Client: The target is a DoxX family protein from Alphaproteobacteria: MSSLNIIINNTLKNIPEFCLSHWLLRIPLAVIFIQQGLMKLPLDPSEAESYGLSYLTWWVVAHGELGAGLGLIFGGILNIKSFQSLQLFGDLITRFSGFTIGCITTGVIWISEPESLLDILLYDNLHVLLWVGGLFFALRGSKA

The starting nanobody, numbered sequentially along its chain, is: EVQLVESGGGLVQAGGSLRLSCVASGIRRIKTPLAWYRQPPGNERDWVATILRGEEFYADSVKGRFTVSRDNAKNTLYLQMNSLEPEDTATYYCWDIIKDIWGQGTLVTVSS

Predicted starting complex, target first:
């Protein structure tokens, strides 16, 4: 084995890994979406109209936000090593919550009438971070 | 930082008209949608009108009397208020829905 491979392996071995580090993203993302969902309750048709949305769309967004936020937390809890089927449900709930976040954030970006995708990246940093965070969990699930 | 500055408020007789302006300063690109809210004396803020993706939305209390419009080149939102009633007396605020930014407000007083 080459000395370069030995050096690389020893360096990687000494870099700490934290198996619970996904909570560093789960908690803030979940808090934001739970708060956004709760702030829309109780549902008000005139509030939906102020955003140019149908009541049905507003209902879906409010419950989707709350559900996705709670889903990130519950999915992380179900990732506890006791049975493989519980970890699978935790993975699926995490992925679905991430997908829901991505869909909602895409809708918010669409409402802002961006001139280009690059404009979103440069000038709408919060919603880019939320979109990427959702996509991250949709793609990684419990392996985040 | 983006700031919203309302103007055009004042005293007007019932049945009169007034045009409010909201200028978004400190940013070259327009972050839509923008909305008008009003706060009557001693009451909470009420939604008035929104312009979003070229569509106009109005509260029932102002439909047919108020018209919202936008000049993207000037980063300006307008509210044309016609057939004003004393109940329209309020401080009118411009709101950036996406960034959750409010202007300082402009007072409209409608005398009978």
């Amino acid at each position: 084995m080459s000395s370069l491979n030995i050096i690389i392996n020893n360096t990687l071995k000494n870099i700490p890994e934290f198996c619970l580090s996904h909570w560093l993203l789960r908690i803030p993302l979940a808090v934001i979406f739970i708060q956004q969902g709760l702030m829309k309750l109780p549902l008000d048709p005139s509030e939906a109209e102020s955003y140019g949305l149908s009541y049905l769309t507003w209902w879906v967004v409010a419950h989707g936000e709350l559900g996705a936020g709670l889903g990130l937390i519950f999915g992380g809890i179900l990732n506890i090593k006791s049975f493989q089927s519980l970890q699978l449900f935790g993975d699926l709930i995490t992925r679905f919550s991430g997908f829901t976040i991505g869909c909602i954030t895409t809708g918010v970006i669409w409402i802002s009438e961006p001139e280009s995708l690059l404009d979103i990246l440069l000038y709408d940093n919060l919603h880019v971070l939320l979109w990427v965070g959702g996509l991250f969990f949709a793609l990684r699930g419990s392996k985040a | 930082e983006v700031q919203l500055v309302e103007s055009g408020g004042g005293l007007v007789q019932a049945g009169g008209s007034l045009r409010l302006s909201c200028v978004a300063s400190g940013i070259r690109r327009i972050k839509t949608p923008l909305a008008w809210y009003r706060q009557p004396p001693g009451n909470e803020r009420d939604w008035v009108a929104t312009i979003l993706r070229g569509e106009e939305f109005y509260a029932d209390s102002v439909k047919g009397r108020f018209t919202v419009s936008r000049d993207n080149a000037k980063n300006t939102l307008y509210l044309q208020m016609n057939s004003l009633e004393p109940e329209d007396t309020a401080t009118y605020y411009c709101w950036d829905i996406i960034k959750d930014i409010w202007g300082q407000g402009t007072l409209v007083t409608v005398s009978s």

Consultant: All structures and binding effects here come from computation rather than measurement.

Client: What does P33→R in the binder's CDR1 do?

Consultant: It ranks worse than the starting design. P33 rests against the target's I111, whereas the arginine mutant cannot be placed reliably on the target. A long, charged side chain may be a poor match for that hydrophobic contact.

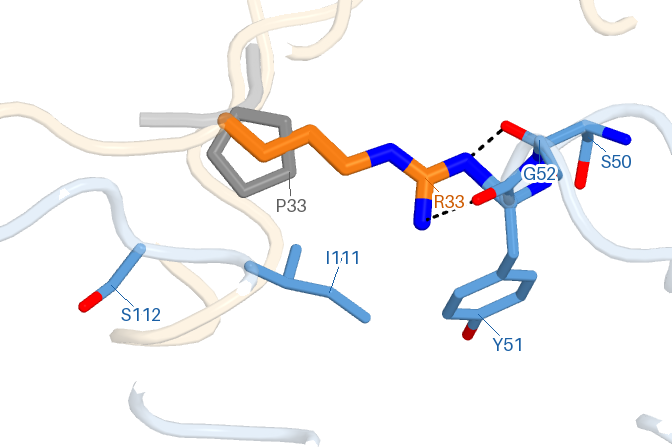
P33→R near target residues S50, Y51, G52, I111 and S112, with the old side chain gray, the new one orange and the target's residues blue. Dashes in these pictures mark polar contacts in a single prediction; only those that persist from model to model count as bonds in the text.

Client: And T50→L, in CDR2?

Consultant: Computed binding goes down. The binder's T50 sits against the target's S50 and hydrogen-bonds to its backbone. Leucine is larger and has no hydroxyl to make that bond. Either difference could matter, but the mutant's binding geometry is too uncertain to say.

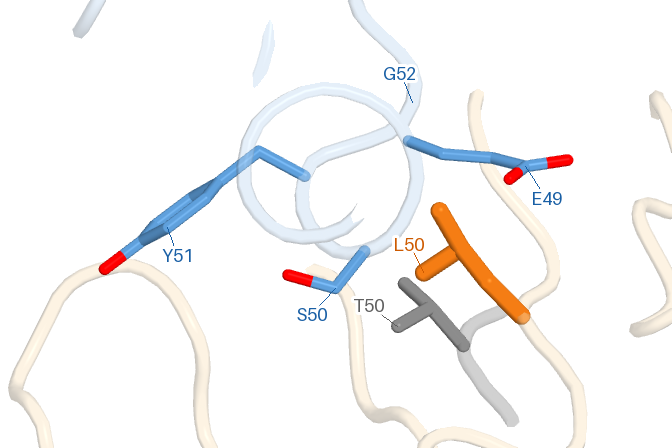
T50→L beside target residues E49, S50, Y51 and G52.

Client: How about Y58→F, also in CDR2?

Consultant: That is predicted to be neutral, so the starting design remains the incumbent. Both rings only graze the target's E49, which suggests the tyrosine hydroxyl does little at the interface.

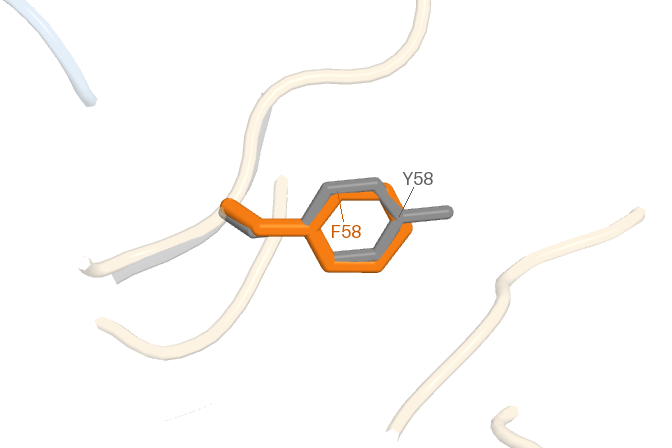
Y58→F, with no target residue near enough to be drawn.

Client: What happens with L52→V in the same loop?

Consultant: It gives a predicted gain and becomes the incumbent. Leucine lies against the target's I111, while the shorter valine meets the target's G52. The binder's R53 and I98 now contact I111, and its K31 forms a backbone-to-backbone hydrogen bond with target S112. In exchange, R53 gives up a backbone hydrogen bond to target E113, and I98 leaves S112. The smaller hydrophobic residue plausibly lets the surrounding loops settle into a better fit.

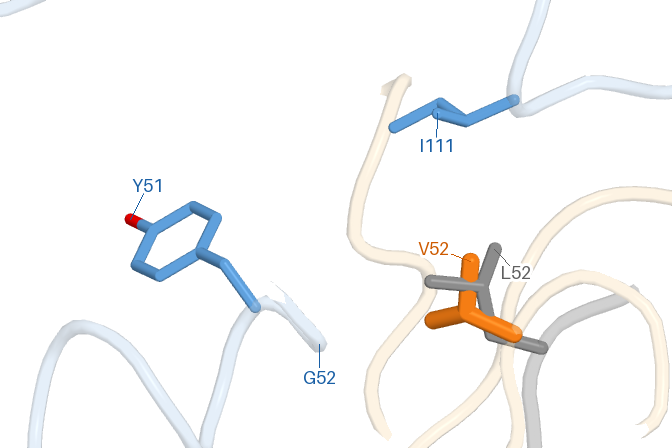
L52→V with target residues Y51, G52 and I111.

Client: With V52 in place, what does T50→R do in CDR2?

Consultant: It brings a large predicted loss. Threonine's close, hydrogen-bonded contact with the target's S50 gives way to a complex that cannot be modelled with confidence. The target's acidic E49 is nearby, which might seem to invite a positive charge, but the site probably lacks room for arginine.

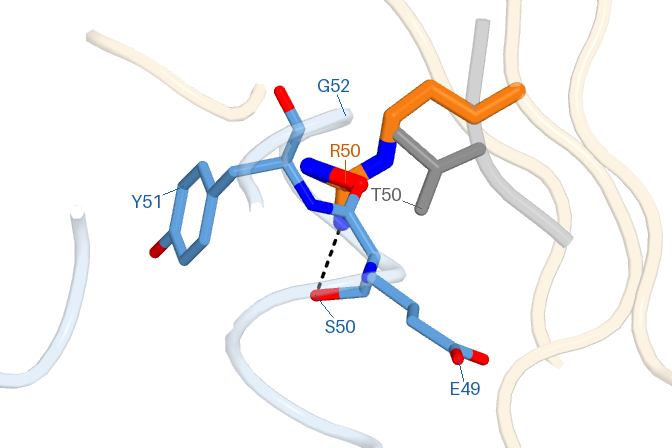
T50→R alongside target residues E49, S50, Y51 and G52.

Client: Where does T32→Y in CDR1 rank?

Consultant: About level with the incumbent, so it is not kept. Threonine only brushes the target's S112, and tyrosine makes fuller contact with it. Binder F57 and I98 pick up target E49 and S112 respectively, but binder K31 loses target E113, and I98 loses target V108. These changes may cancel out.

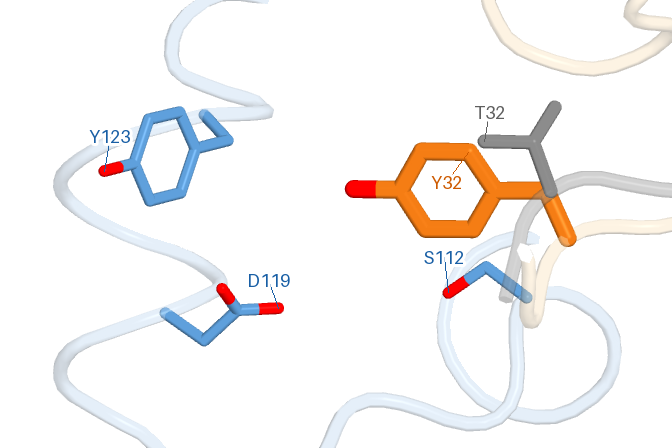
T32→Y with target residues S112, D119 and Y123.

Client: What about R29→Y in that loop?

Consultant: Computed binding is about unchanged, and the arginine stays. R29 leans on the target's D119 and Y123, while tyrosine finds no lasting partner. The binder also loses I30's contact with target S112, along with K31's backbone bond to S112 and its contact with target E113. The contacts don't explain why these losses cost so little.

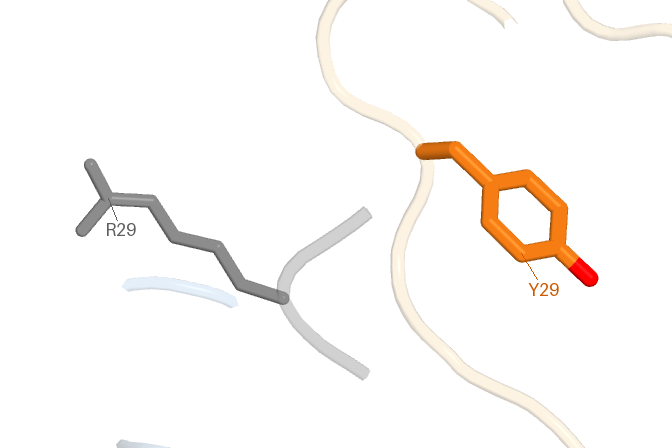
R29→Y, with the old binder superimposed on the new pose and no target residue close enough to draw.

Client: How does P33→E in CDR1 fare?

Consultant: It is predicted to be deleterious. Glutamate keeps proline's contact with the target's I111 but also comes up against the target's E113, putting negative charges close together. Binder F57 and I98 gain contacts with target E49 and S112, while binder R53 loses I111 and K99 loses its hydrogen bond to the backbone of target Y123. Repulsion is a likely contributor. Since arginine also ranks worse here, though, proline's compact, uncharged ring may matter in itself.

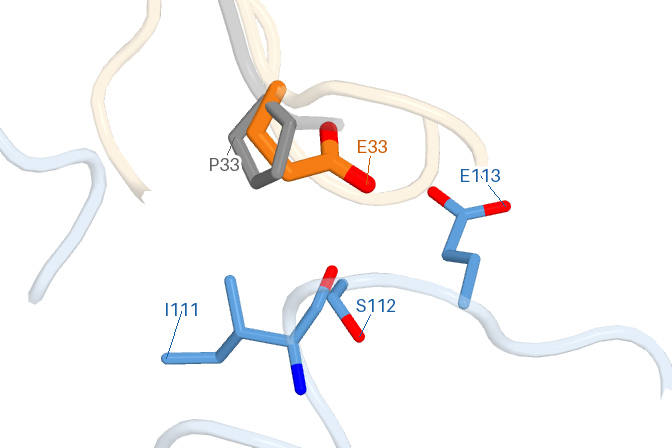
P33→E beside target residues I111, S112 and E113.

Client: And T50→N in CDR2?

Consultant: This mutant ranks worse. Asparagine preserves both the contact with the target's S50 and the hydrogen bond to its backbone, so the differences lie elsewhere. Binder V52 gains target Y51, and R53 recovers its backbone bond to target E113. In CDR1, however, R29 parts from target D119, and I30 and K31 lose their hold on target S112. Keeping the hydrogen bond is evidently not enough, perhaps because asparagine's different shape shifts how the nanobody sits.

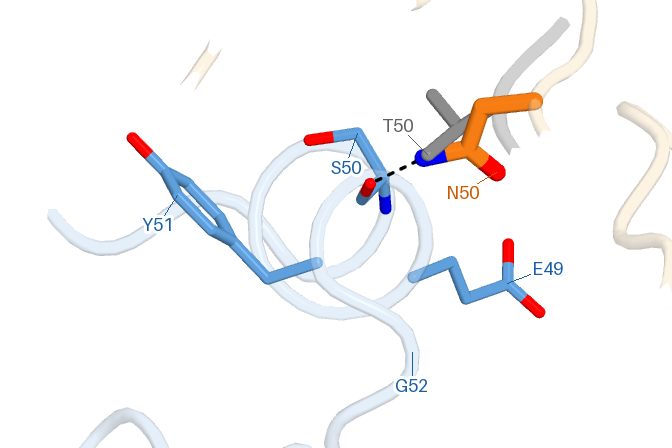
T50→N near target residues E49, S50, Y51 and G52.

Client: What is the effect of K31→H in CDR1?

Consultant: Computed binding goes up, making K31→H/L52→V the incumbent. Histidine retains lysine's backbone bond with the target's S112 and trades a contact with target E113 for a hydrogen bond to target E115. The binder's R29 now engages E115 too, through close contact, a backbone-to-backbone hydrogen bond and a salt bridge. Lysine might look the natural partner for an acidic loop, but the shorter, more rigid histidine seems to position CDR1 better against it.

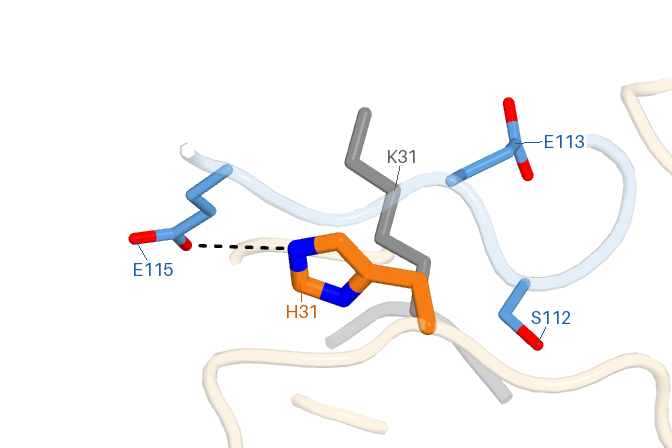
K31→H with target residues S112, E113 and E115.

Client: On that background, what comes of T50→A in CDR2?

Consultant: A predicted loss. Alanine still touches the target's S50 but cannot hydrogen-bond to its backbone. Taken with leucine, arginine and asparagine, this suggests the position needs both a hydrogen-bonding group and threonine's compact shape.

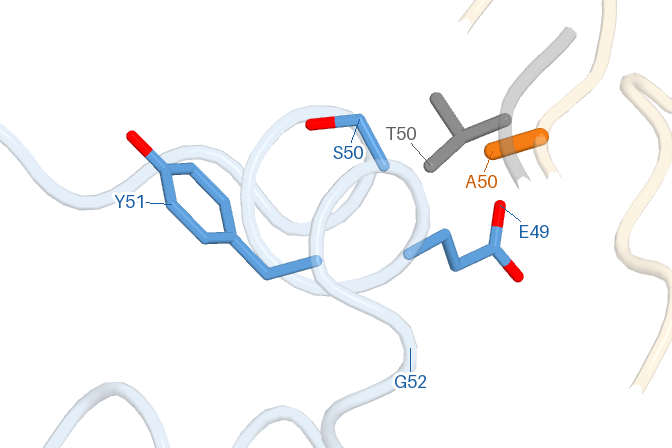
T50→A next to target residues E49, S50, Y51 and G52.

Client: How does I30→H in CDR1 compare?

Consultant: It ranks worse than the incumbent. Isoleucine nestles among the target's S112, P114, D119, I120 and Y123, whereas histidine merely skims target E115. Binder P33 gains a contact with S112, but R29 loses its interactions with E115, including the salt bridge. I30 probably serves as a hydrophobic anchor for the loop, a role that a flat, polar ring fills poorly.

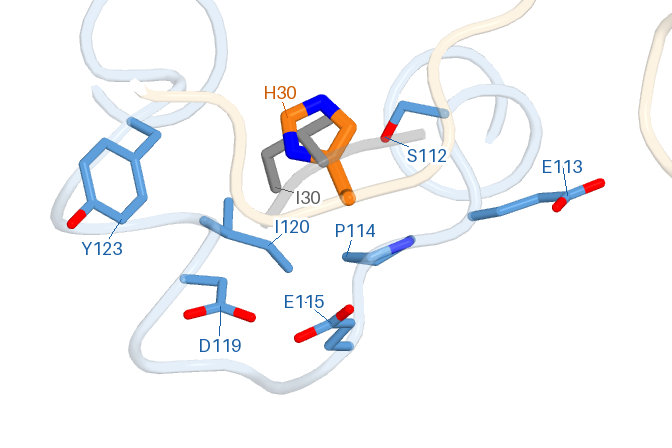
I30→H among target residues including S112, P114, E115, D119, I120 and Y123.

Client: What about F57→H in CDR2?

Consultant: It is predicted to be neutral and is not carried forward. Either ring lies against the target's E49 and G52, so this spot appears to tolerate a more polar ring without rewarding it.

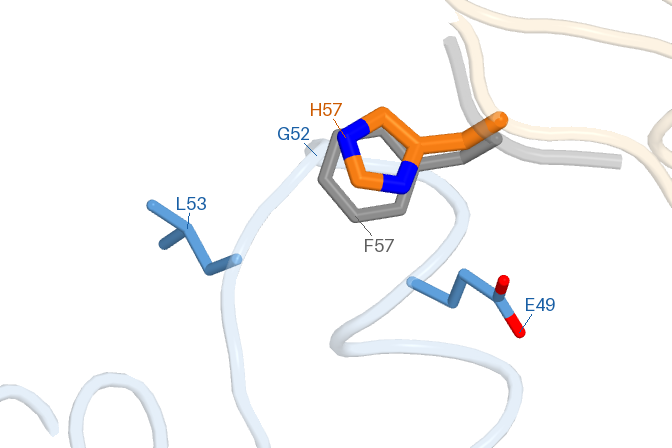
F57→H with target residues E49, G52 and L53.

Client: What does T32→Y in CDR1 do now that H31 is present?

Consultant: Here it is predicted to be beneficial, and the incumbent becomes K31→H/T32→Y/L52→V. Where threonine hardly reaches the target's S112, tyrosine presses against it, forms a backbone-to-backbone hydrogen bond with it, and also hydrogen-bonds to target D124. Binder F57 loses its contact with target E49. The only sequence difference from the earlier, neutral T32→Y mutant is K31→H, so histidine may hold the loop where tyrosine can reach D124.

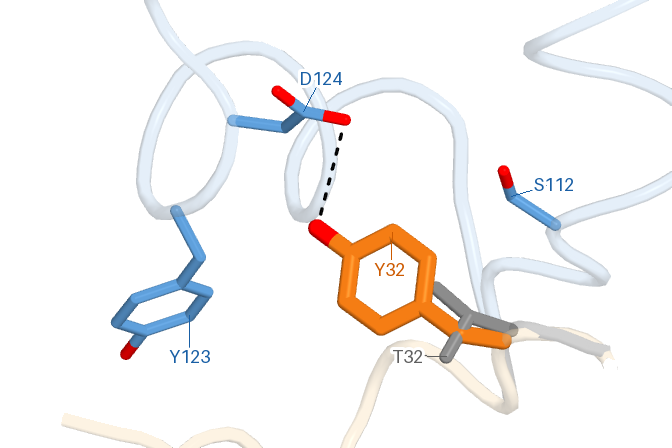
T32→Y beside target residues S112, Y123 and D124.

Client: And F57→H in CDR2 of this incumbent?

Consultant: Computed binding stays about the same, so phenylalanine remains. F57 now contacts the target's G52, and histidine keeps that while restoring the contact with target E49. Touching E49 from this position seems to count for little.

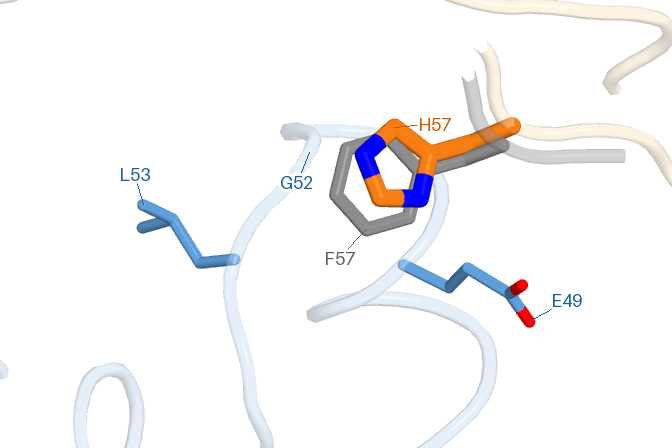
F57→H near target residues E49, G52 and L53.

Client: How does R28→G in CDR1 turn out?

Consultant: It ranks about equal to the incumbent and is not adopted. Arginine makes only glancing contact with the target's E115, as glycine does with target Y123. Binder H31 settles against target E113 and E115, while binder I27 loses Y123. Despite the acidic residues nearby, R28's charge appears dispensable.

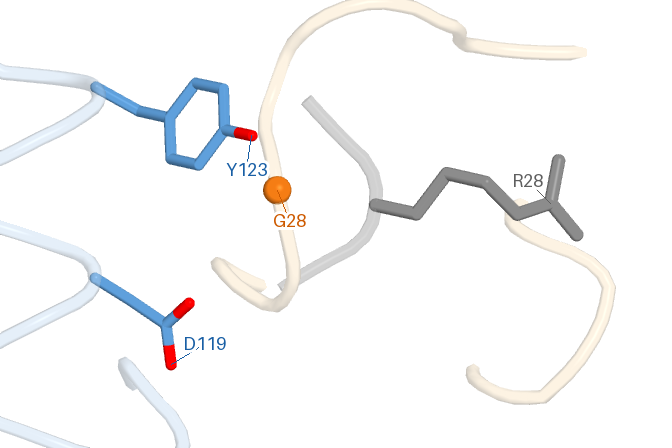
R28→G with target residues D119 and Y123.

Client: Which design is best overall?

Consultant: The K31→H/T32→Y/L52→V mutant, which ranks far better than the start and has a confidently predicted interface. Its sequence is: EVQLVESGGGLVQAGGSLRLSCVASGIRRIHYPLAWYRQPPGNERDWVATIVRGEEFYADSVKGRFTVSRDNAKNTLYLQMNSLEPEDTATYYCWDIIKDIWGQGTLVTVSS

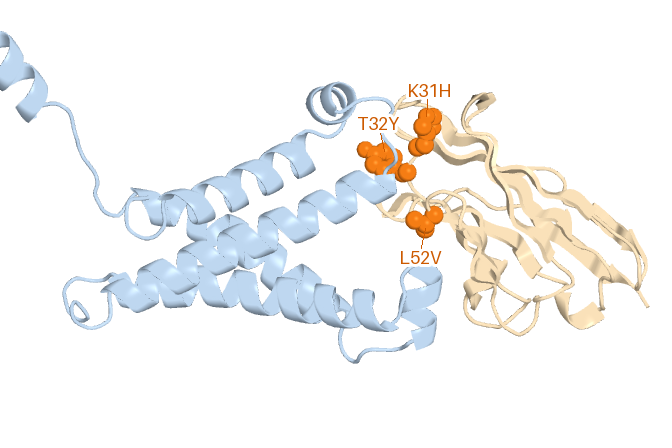
The whole final complex, with the target pale blue, the binder pale orange and the side chains that differ from the start as orange spheres.

Client: So what does this target want from a binder?

Consultant: The predictions favor a CDR1 fitted closely to the target's acidic stretch from S112 to D124. That means a hydrophobic isoleucine at binder position 30, histidine at 31 to bond with target E115 and, alongside that histidine, tyrosine at 32 to bond with D124. The backbones of both H31 and Y32 pair with S112, and proline at 33 rests on target I111. Binder R29 forms salt bridges with target E115 and D119, although replacing it with tyrosine is neutral before H31 is present.

In CDR2, they favor threonine at 50 to bond with the backbone of target S50, and valine over leucine at 52, beside target G52 and I111. Other binder residues fill out the modelled interface, though no mutation tests them. R53 bonds to the backbone of target W110, framework Y37 and W47 meet target S50, and in CDR3, W95 and I97 cover target Y51 while I98 lies on target V108 and I111.

The predictions argue against arginine or glutamate at binder position 33, histidine at 30, and anything bulkier than threonine or unable to hydrogen-bond at 50. Positions 28, 57 and 58 tolerate the mutations tried without benefiting. Overall, they favor close fit and well-placed hydrogen bonds over simply offering positive charge to an acidic surface.